# Side-chain substitutions in a minibinder against 6-carboxy-5,6,7,8-tetrahydropterin synthase

The target was 6-carboxy-5,6,7,8-tetrahydropterin synthase from Cellvibrionales.

Target sequence: MHTVELYKEFRFDAAHFLPHAPDGHPNKRMHGHSFRVSVFMRGAPNAETGLLQDLQEVNEAIAKVHDLLDHNTLNEIAGLEVPTLENLSIFIFNALADALPTLYKVGVHRDSLHEGCEYVGRAA

Starting minibinder: GHLSPAALRAIARLIDYLRRNGIDPFDVFFPDDDDDDDVTWDDVFHNFFQFFEHYEYSEEASELLHLMTRYFKQYRHDPNFHRELREMIRNR

In silico complex, binder last:
């Protein structure tokens, strides 16, 4: 038996500010980012079907999270009042976890700024 | 689609802000607009946020971003929004 990581990515654009940034810091003002999210499932494929996780189920779970985040001000979403990359990656993991039992890791990236956060929410 | 008077005013404020700051609004929303009938609403929104990702926000720019994010969300399913936005930029 082999352990694999299966993944899907999605993109969203949203506005935010960091309420605890110092006065005058650019992050204290409302600004926008493009985010790339990578969703990783991990485990052994089923021996009969060859599948770790049905990607249509992954797409459906992602669509709900995408609709919540995209075109929104993140600070106005319950649980994202302090919308750092760290908190956003944890939030997305938790929003997907019930629907995706094989969910292992969520990455949130700002590719144009060459930065990101990866949250491993399930033990390897 | 039918943009509300409030949405039209918000877009006009944004266009005026960009021009006052020496920014061509077409470069913000339509940077790759060579021969492109297939620019989607999502492309326009993404281009807007990509442009402003490195931008140093004034308080006015931040307010305009907040307003525009709300109107982009409100009109996300309007198939004509990108065409109406293009026309507003041309005429203003």
């Amino acid at each position: 038996m082999h352990t694999v990581e299966l993944y899907k990515e999605f993109r969203f654009d949203a506005a935010h500010f960091l309420p605890h940034a110092p006065d005058g810091h650019p992050n204290k003002r409302m600004h926008g980012h493009s985010f790339r999210v990578s969703v990783f499932m991990r485990g052994a494929p089923n021996a009969e079907t060859g599948l770790l996780q049905d990607l249509q189920e992954v797409n459906e779970a992602i669509a709900k999270v995408h609709d919540l985040l995209d075109h929104n001000t993140l600070n106005e979403i319950a649980g994202l009042e302090v919308p750092t990359l760290e908190n956003l990656s944890i939030f997305i993991f938790n929003a997907l976890a019930d629907a995706l039992p094989t969910l292992y890791k969520v990455g949130v990236h700002r590719d144009s700024l060459h930065e990101g956060c990866e949250y491993v929410g399930r033990a390897a | 689609g039918h943009l509300s008077p409030a949405a039209l005013r918000a877009i006009a404020r944004l266009i005026d802000y960009l021009r006052r700051n020496g920014i061509d609004p077409f470069d913000v929303f339509f940077p790759d607009d060579d021969d492109d009938d297939d620019v989607t609403w999502d492309d326009v929104f993404h281009n807007f946020f990509q442009f402003f990702e490195h931008y140093e926000y004034s308080e006015e720019a931040s307010e305009l971003l907040h307003l525009m994010t709300r109107y982009f969300k409100q009109y996300r399913h309007d198939p004509n929004f990108h065409r109406e936005l293009r026309e507003m930029i041309r005429n203003r």

All structures and all effects on binding were computed rather than measured.

## Trial 1: S62H

Binder S62, in helix 4, lay against target M30 and hydrogen-bonded to its backbone. Histidine here was predicted to destabilize the complex, and the variant could not be placed reliably. An imidazole may be too bulky for a site so close to the target's main chain.

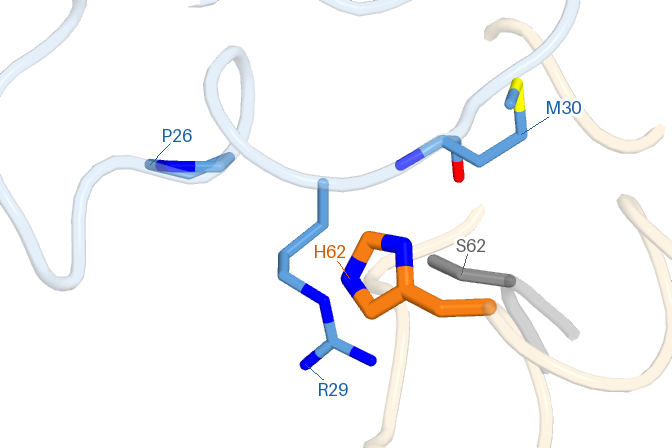
S62H near target P26, R29 and M30, with the old side chain gray, the new one orange and target residues blue. Each close-up shows one of several predicted models, with close polar atoms joined by dashes; the text goes by what most predictions agree on, which may be fewer bonds.

## Trial 2: F52Y

F52, in the binder's helix 3, only grazed target G32. With tyrosine, the modelled interface deteriorated and the binding mode became uncertain. So marginal a contact does not explain the loss.

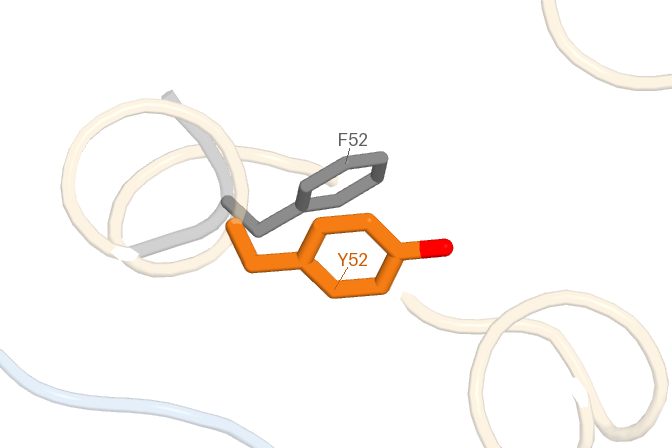
F52Y, with no target residue near enough to be drawn.

## Trial 3: L65Q+K73S

In binder helix 4, L65 packed against target A15, M30 and H31, and K73 against target H71 and N72. The pair was expected to reduce affinity and gave no dependable model. Making L65 polar or shortening K73 could each have weakened packing.

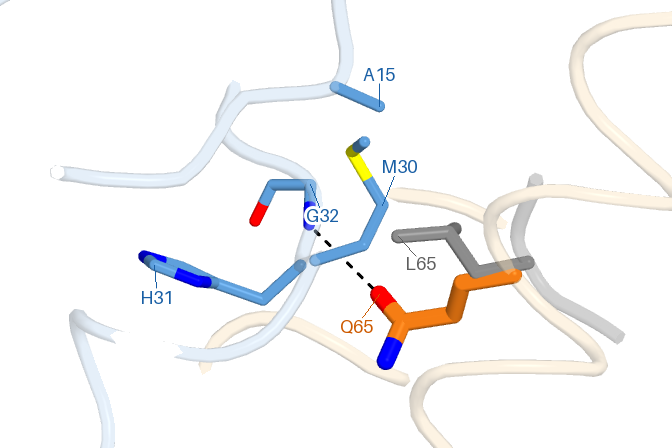
L65Q beside target A15, M30, H31 and G32.

## Trial 4: E53M

Binder E53, in helix 3, hydrogen-bonded to target H33, S112 and the S34 backbone, and rested against H33 and L113. Methionine was predicted to destabilize the complex, leaving its geometry unresolved. A thioether is a poor acceptor and probably could not replace the carboxylate's hydrogen bonds.

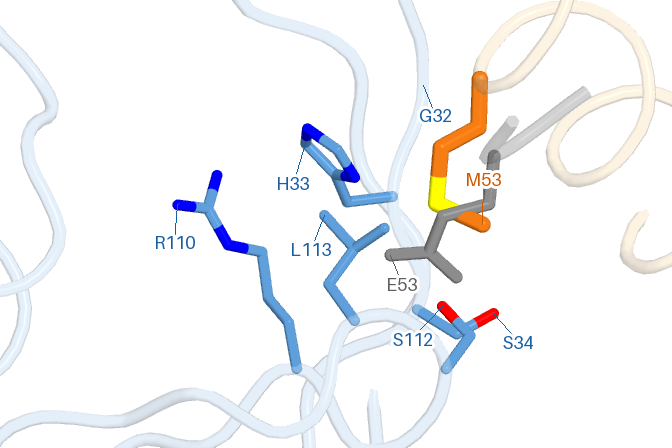
E53M among target G32, H33, S34, R110, S112 and L113.

## Trial 5: F45Q+F52L

On binder helix 3, F45 contacted target D13 and H71, while F52 skimmed target G32. The modelled interface deteriorated, and no convincing arrangement emerged. Lost hydrophobic packing is plausible, but neither substitution could be blamed individually.

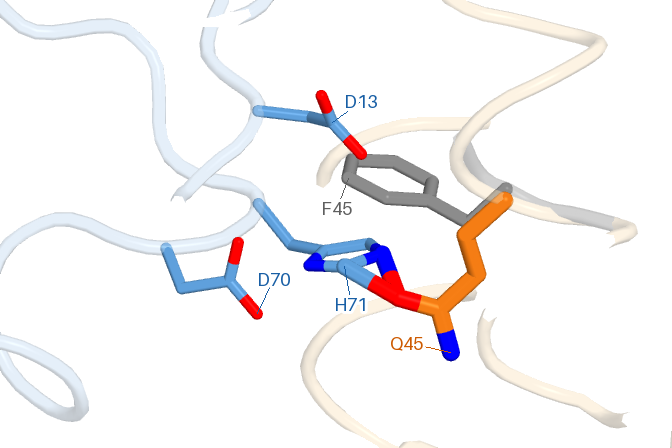
F45Q near target D13, D70 and H71.

## Trial 6: H46L+E53R

Binder H46, in helix 3, packed against target R11 and D13 and hydrogen-bonded to D13; binder E53 engaged target H33, S34, S112 and L113. Together the substitutions were expected to reduce affinity, and the pose was unreliable. Arginine cannot stand in for an acceptor and might be repelled by target R110, although leucine may also have contributed.

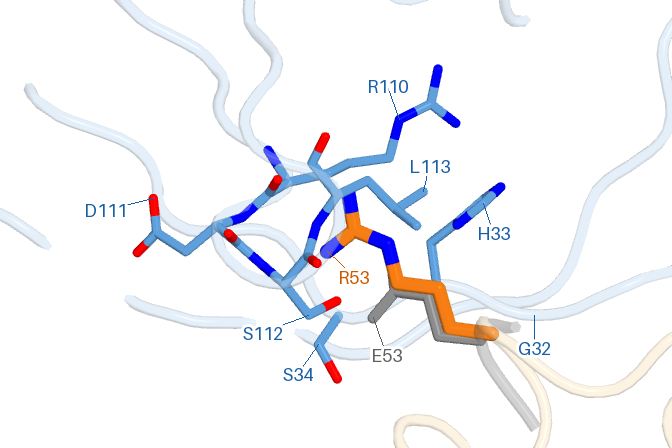
E53R, overlaid on the parent's pose, with target G32, H33, S34, R110, D111, S112 and L113.

## Trial 7: H46M

This substitution altered only the binder histidine that contacted target R11 and D13. It was predicted to stabilize the complex, and the variant became the parent.

M46 kept the packing against target R11 but not the bond to D13. Elsewhere, binder F49 reached target H71, Q50 met target S34, and F52 formed a main-chain hydrogen bond with target G32. Binder D42 moved away from the like-charged target D70, while W41 lost target H71 and E53 lost its bond to the target S34 backbone. The benefit may have come from this resettling of helix 3 more than from methionine itself.

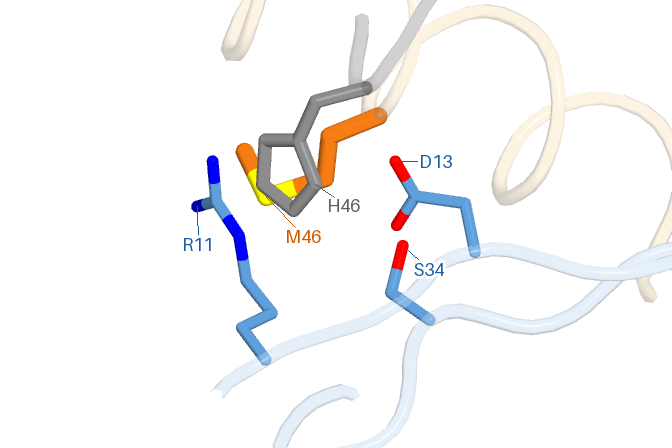
H46M beside target R11, D13 and S34.

## Trial 8: Q50A

In the parent, Q50 of helix 3 leaned on target S34. Alanine was expected to reduce affinity sharply and yielded no trustworthy pose. A methyl group presumably could neither reach this strand residue nor offer it a polar partner.

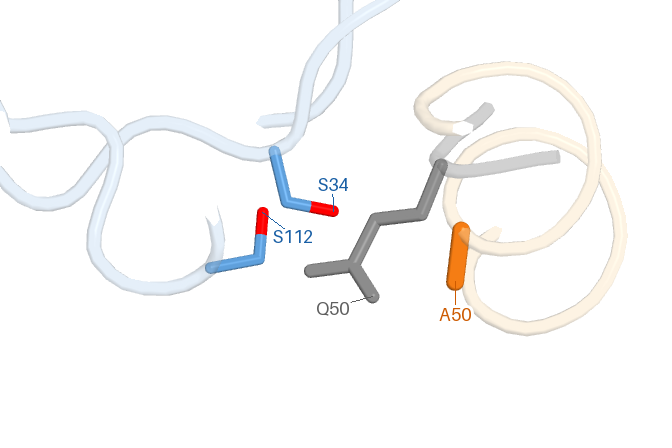
Q50A near target S34 and S112.

## Trial 9: F72N

Binder F72, in helix 4, packed against target H71. The modelled interface deteriorated severely with asparagine, and the binder's placement became doubtful. A small amide, also unfavorable in helices, was probably a poor replacement for a broad aromatic face.

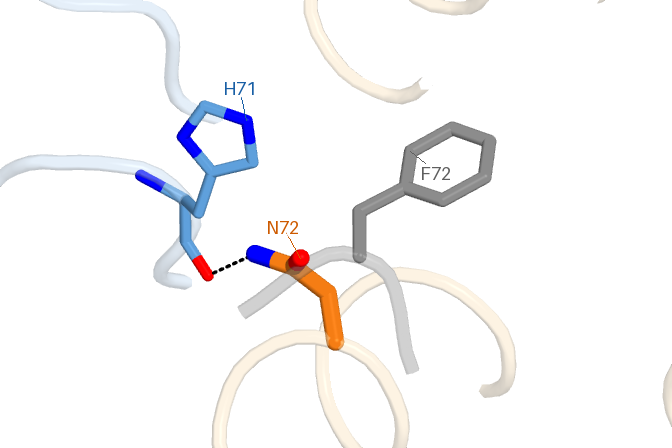
F72N next to target H71.

## Trial 10: R76L

The binder's loop residue R76 formed a salt bridge with target D70 and touched H71. Leucine left predicted affinity essentially unchanged, and the parent was retained. L76 still touched target H71, binder M46 gained a backbone-mediated bond with target D13, and binder K73 lost its packing on target N72. The salt bridge appeared dispensable, perhaps because water competed for both charges.

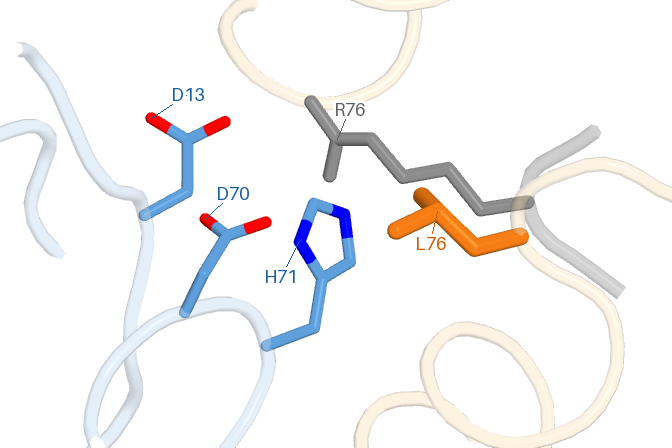
R76L with target D13, D70 and H71.

## Trial 11: L65A

Binder L65 sat against target A15, M30 and H31. Truncation to alanine was predicted to destabilize the complex greatly, and no reliable structure resulted. The likely cost was a gap in hydrophobic packing, consistent with the decline in trial 3.

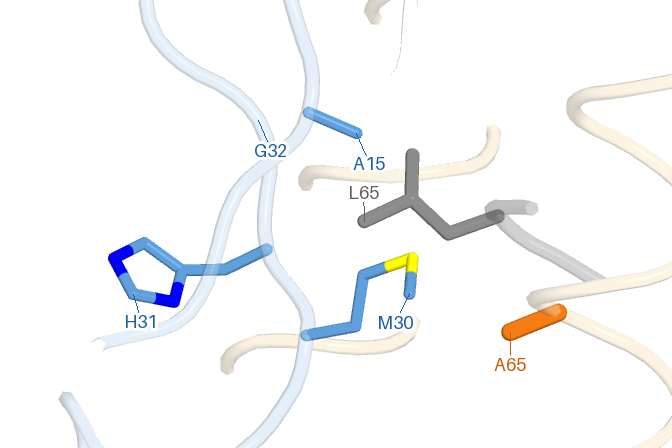
L65A facing target A15, M30, H31 and G32.

## Trial 12: F52Y+E53M

In this parent, the backbone of F52 bonded to that of target G32, while E53 bonded to target H33 and S112 and packed against H33 and L113. The pair was expected to reduce affinity substantially, and the pose was again uncertain. Each substitution had been unfavorable alone in the starting design, and combining them on this parent offered no rescue.

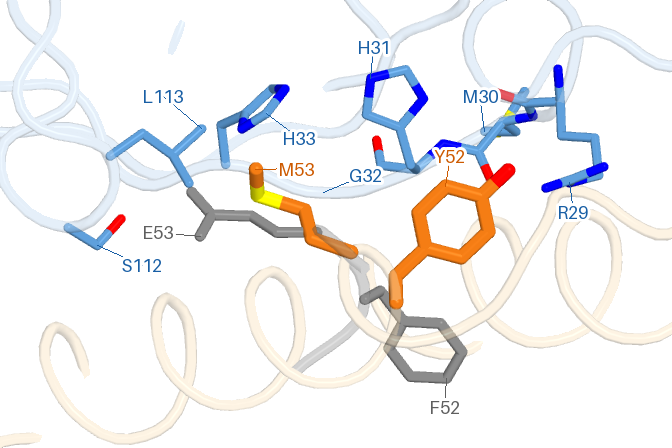
F52Y+E53M, overlaid on the parent's pose, with target R29, M30, H31, G32, H33, S112 and L113.

## Trial 13: H66Y+K73R

On binder helix 4, H66 touched target M30 and hydrogen-bonded to E76. Binder K73 bonded to the backbone of target D67 and D70 and lay along H71 and N72. The modelled interface improved, and both substitutions were carried forward.

Y66 preserved the histidine's contacts and added packing against target T73 and E76, while R73 kept the lysine's partners. Binder M46 gained backbone-mediated bonds with target D13 and S34, and binder R76 lost its salt bridge. The phenol's longer reach or the guanidinium's extra donors may have helped, but their effects were not separated.

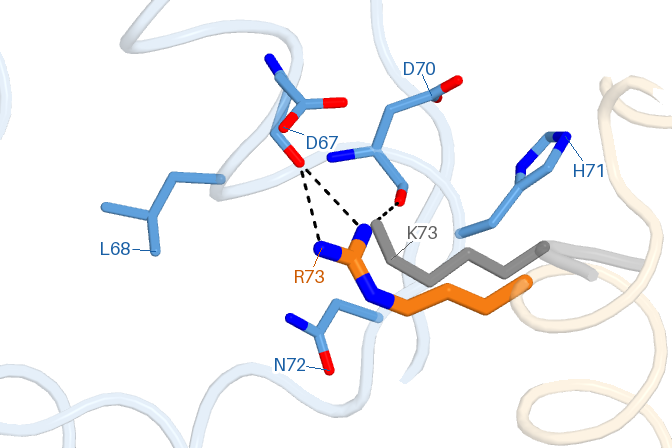
K73R among target D67, L68, D70, H71 and N72.

## Trial 14: F45V+M46H

Binder F45 now packed only against target H71, and M46 made backbone-mediated bonds with target D13 and S34. The combination was expected to enhance affinity and supplied the next parent.

V45 still touched target H71, and H46 recovered its original contacts with target R11 and D13. Binder F49 met target G32, and E53 regained its bond to the target S34 backbone. However, binder D42 again approached target D70, and the contacts of binder Q50, F52 and Y57 with target S34, G32 and R29, respectively, loosened. Since replacing histidine had helped in trial 7, the preference at 46 probably depended on context, perhaps including the size of residue 45.

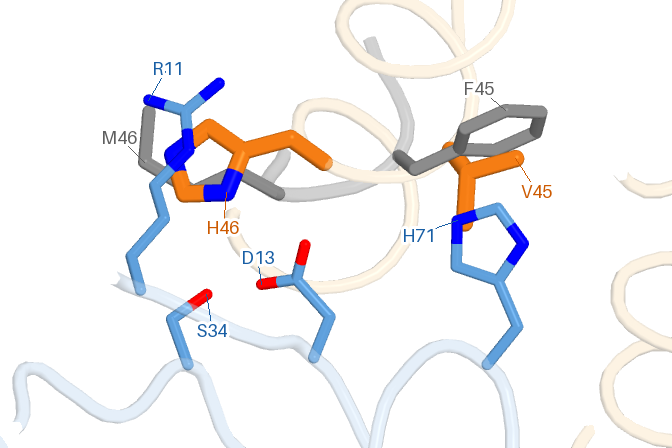
F45V+M46H with target R11, D13, S34 and H71.

## Trial 15: I15V+N80D

Neither I15, in binder helix 1, nor N80, in helix 5, touched the target consistently. The predicted stability of the complex hardly changed, so the parent was kept. Both replacements likewise stayed out of the interface, which probably explains the indifference, although binder F72 lost a backbone-mediated bond with target H71.

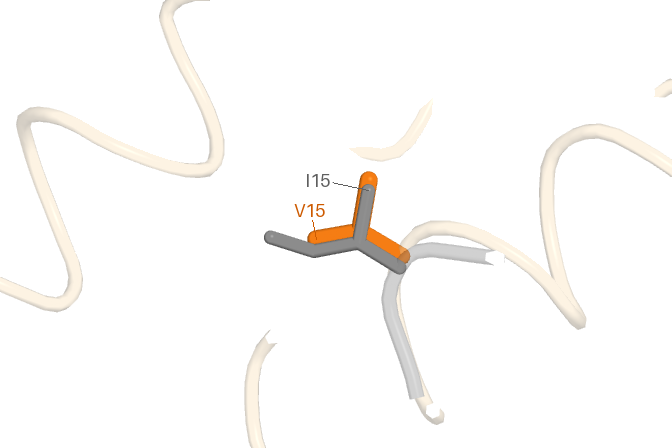
I15V, with no target residue close enough to appear.

## Trial 16: Y57M

The binder's loop residue Y57 packed against target H31 and made backbone-mediated hydrogen bonds with R29 and G32. Methionine was expected to leave affinity about the same and was not adopted. M57 kept only the bond with target R29, while binder H54 gained one to target S112, possibly offsetting the lost ring.

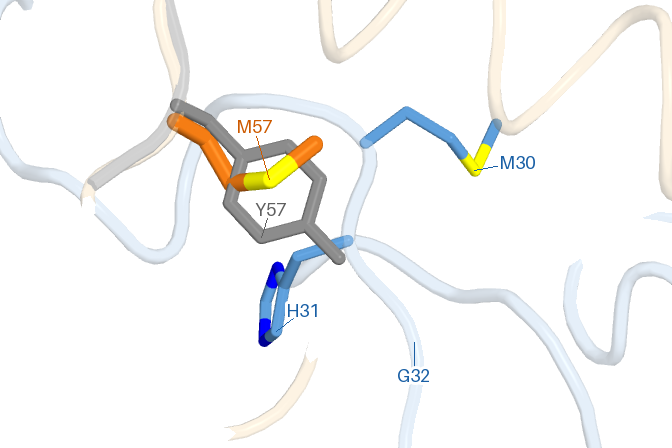
Y57M beside target M30, H31 and G32.

## What the predictions favor

The best design came from trial 14 and differed from the start by F45V+H66Y+K73R. Its interface was modelled with confidence, and its predicted binding was far better than that of the starting design.

Final minibinder: GHLSPAALRAIARLIDYLRRNGIDPFDVFFPDDDDDDDVTWDDVVHNFFQFFEHYEYSEEASELLYLMTRYFRQYRHDPNFHRELREMIRNR

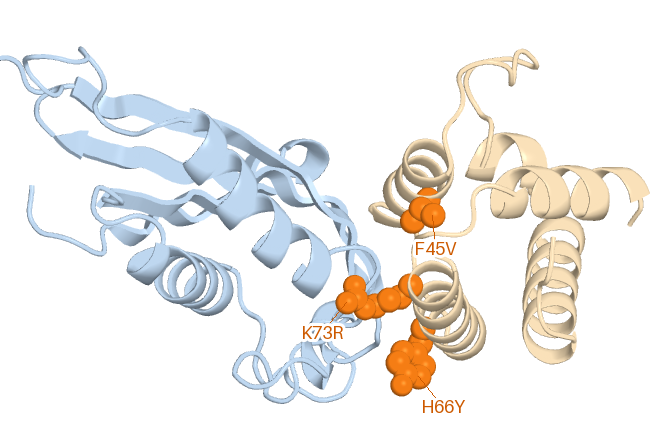
The final complex, with the target pale blue, the binder pale orange and side chains that differ from the start as orange spheres.

The predictions favored binder helices 3 and 4 as the main binding surface. Helix 3 was best served by a carboxylate at 53 for target H33, S34 and S112, and a long polar side chain at 50 for target S34. Binder F49 covered target D13, A14 and G32 but was never varied. Valine at 45 worked with histidine at 46, which bonded to target D13, although methionine at 46 had been preferred in the starting design.

On helix 4, the models favored a small hydrogen-bonding residue at 62 for target M30, leucine at 65 for the patch around target A15, M30 and H31, and an aromatic ring at 72 for target H71. Tyrosine at 66, facing target M30, T73 and E76, was favored together with arginine at 73, which bonded to the backbone of target D67 and D70.

Binder positions 15, 57, 76 and 80 tolerated the substitutions tried. The predictions argued against truncating Q50 or L65, putting a small polar residue at 72, enlarging S62, removing the acid at 53, or adding a hydroxyl to F52 despite its slight contact with the target.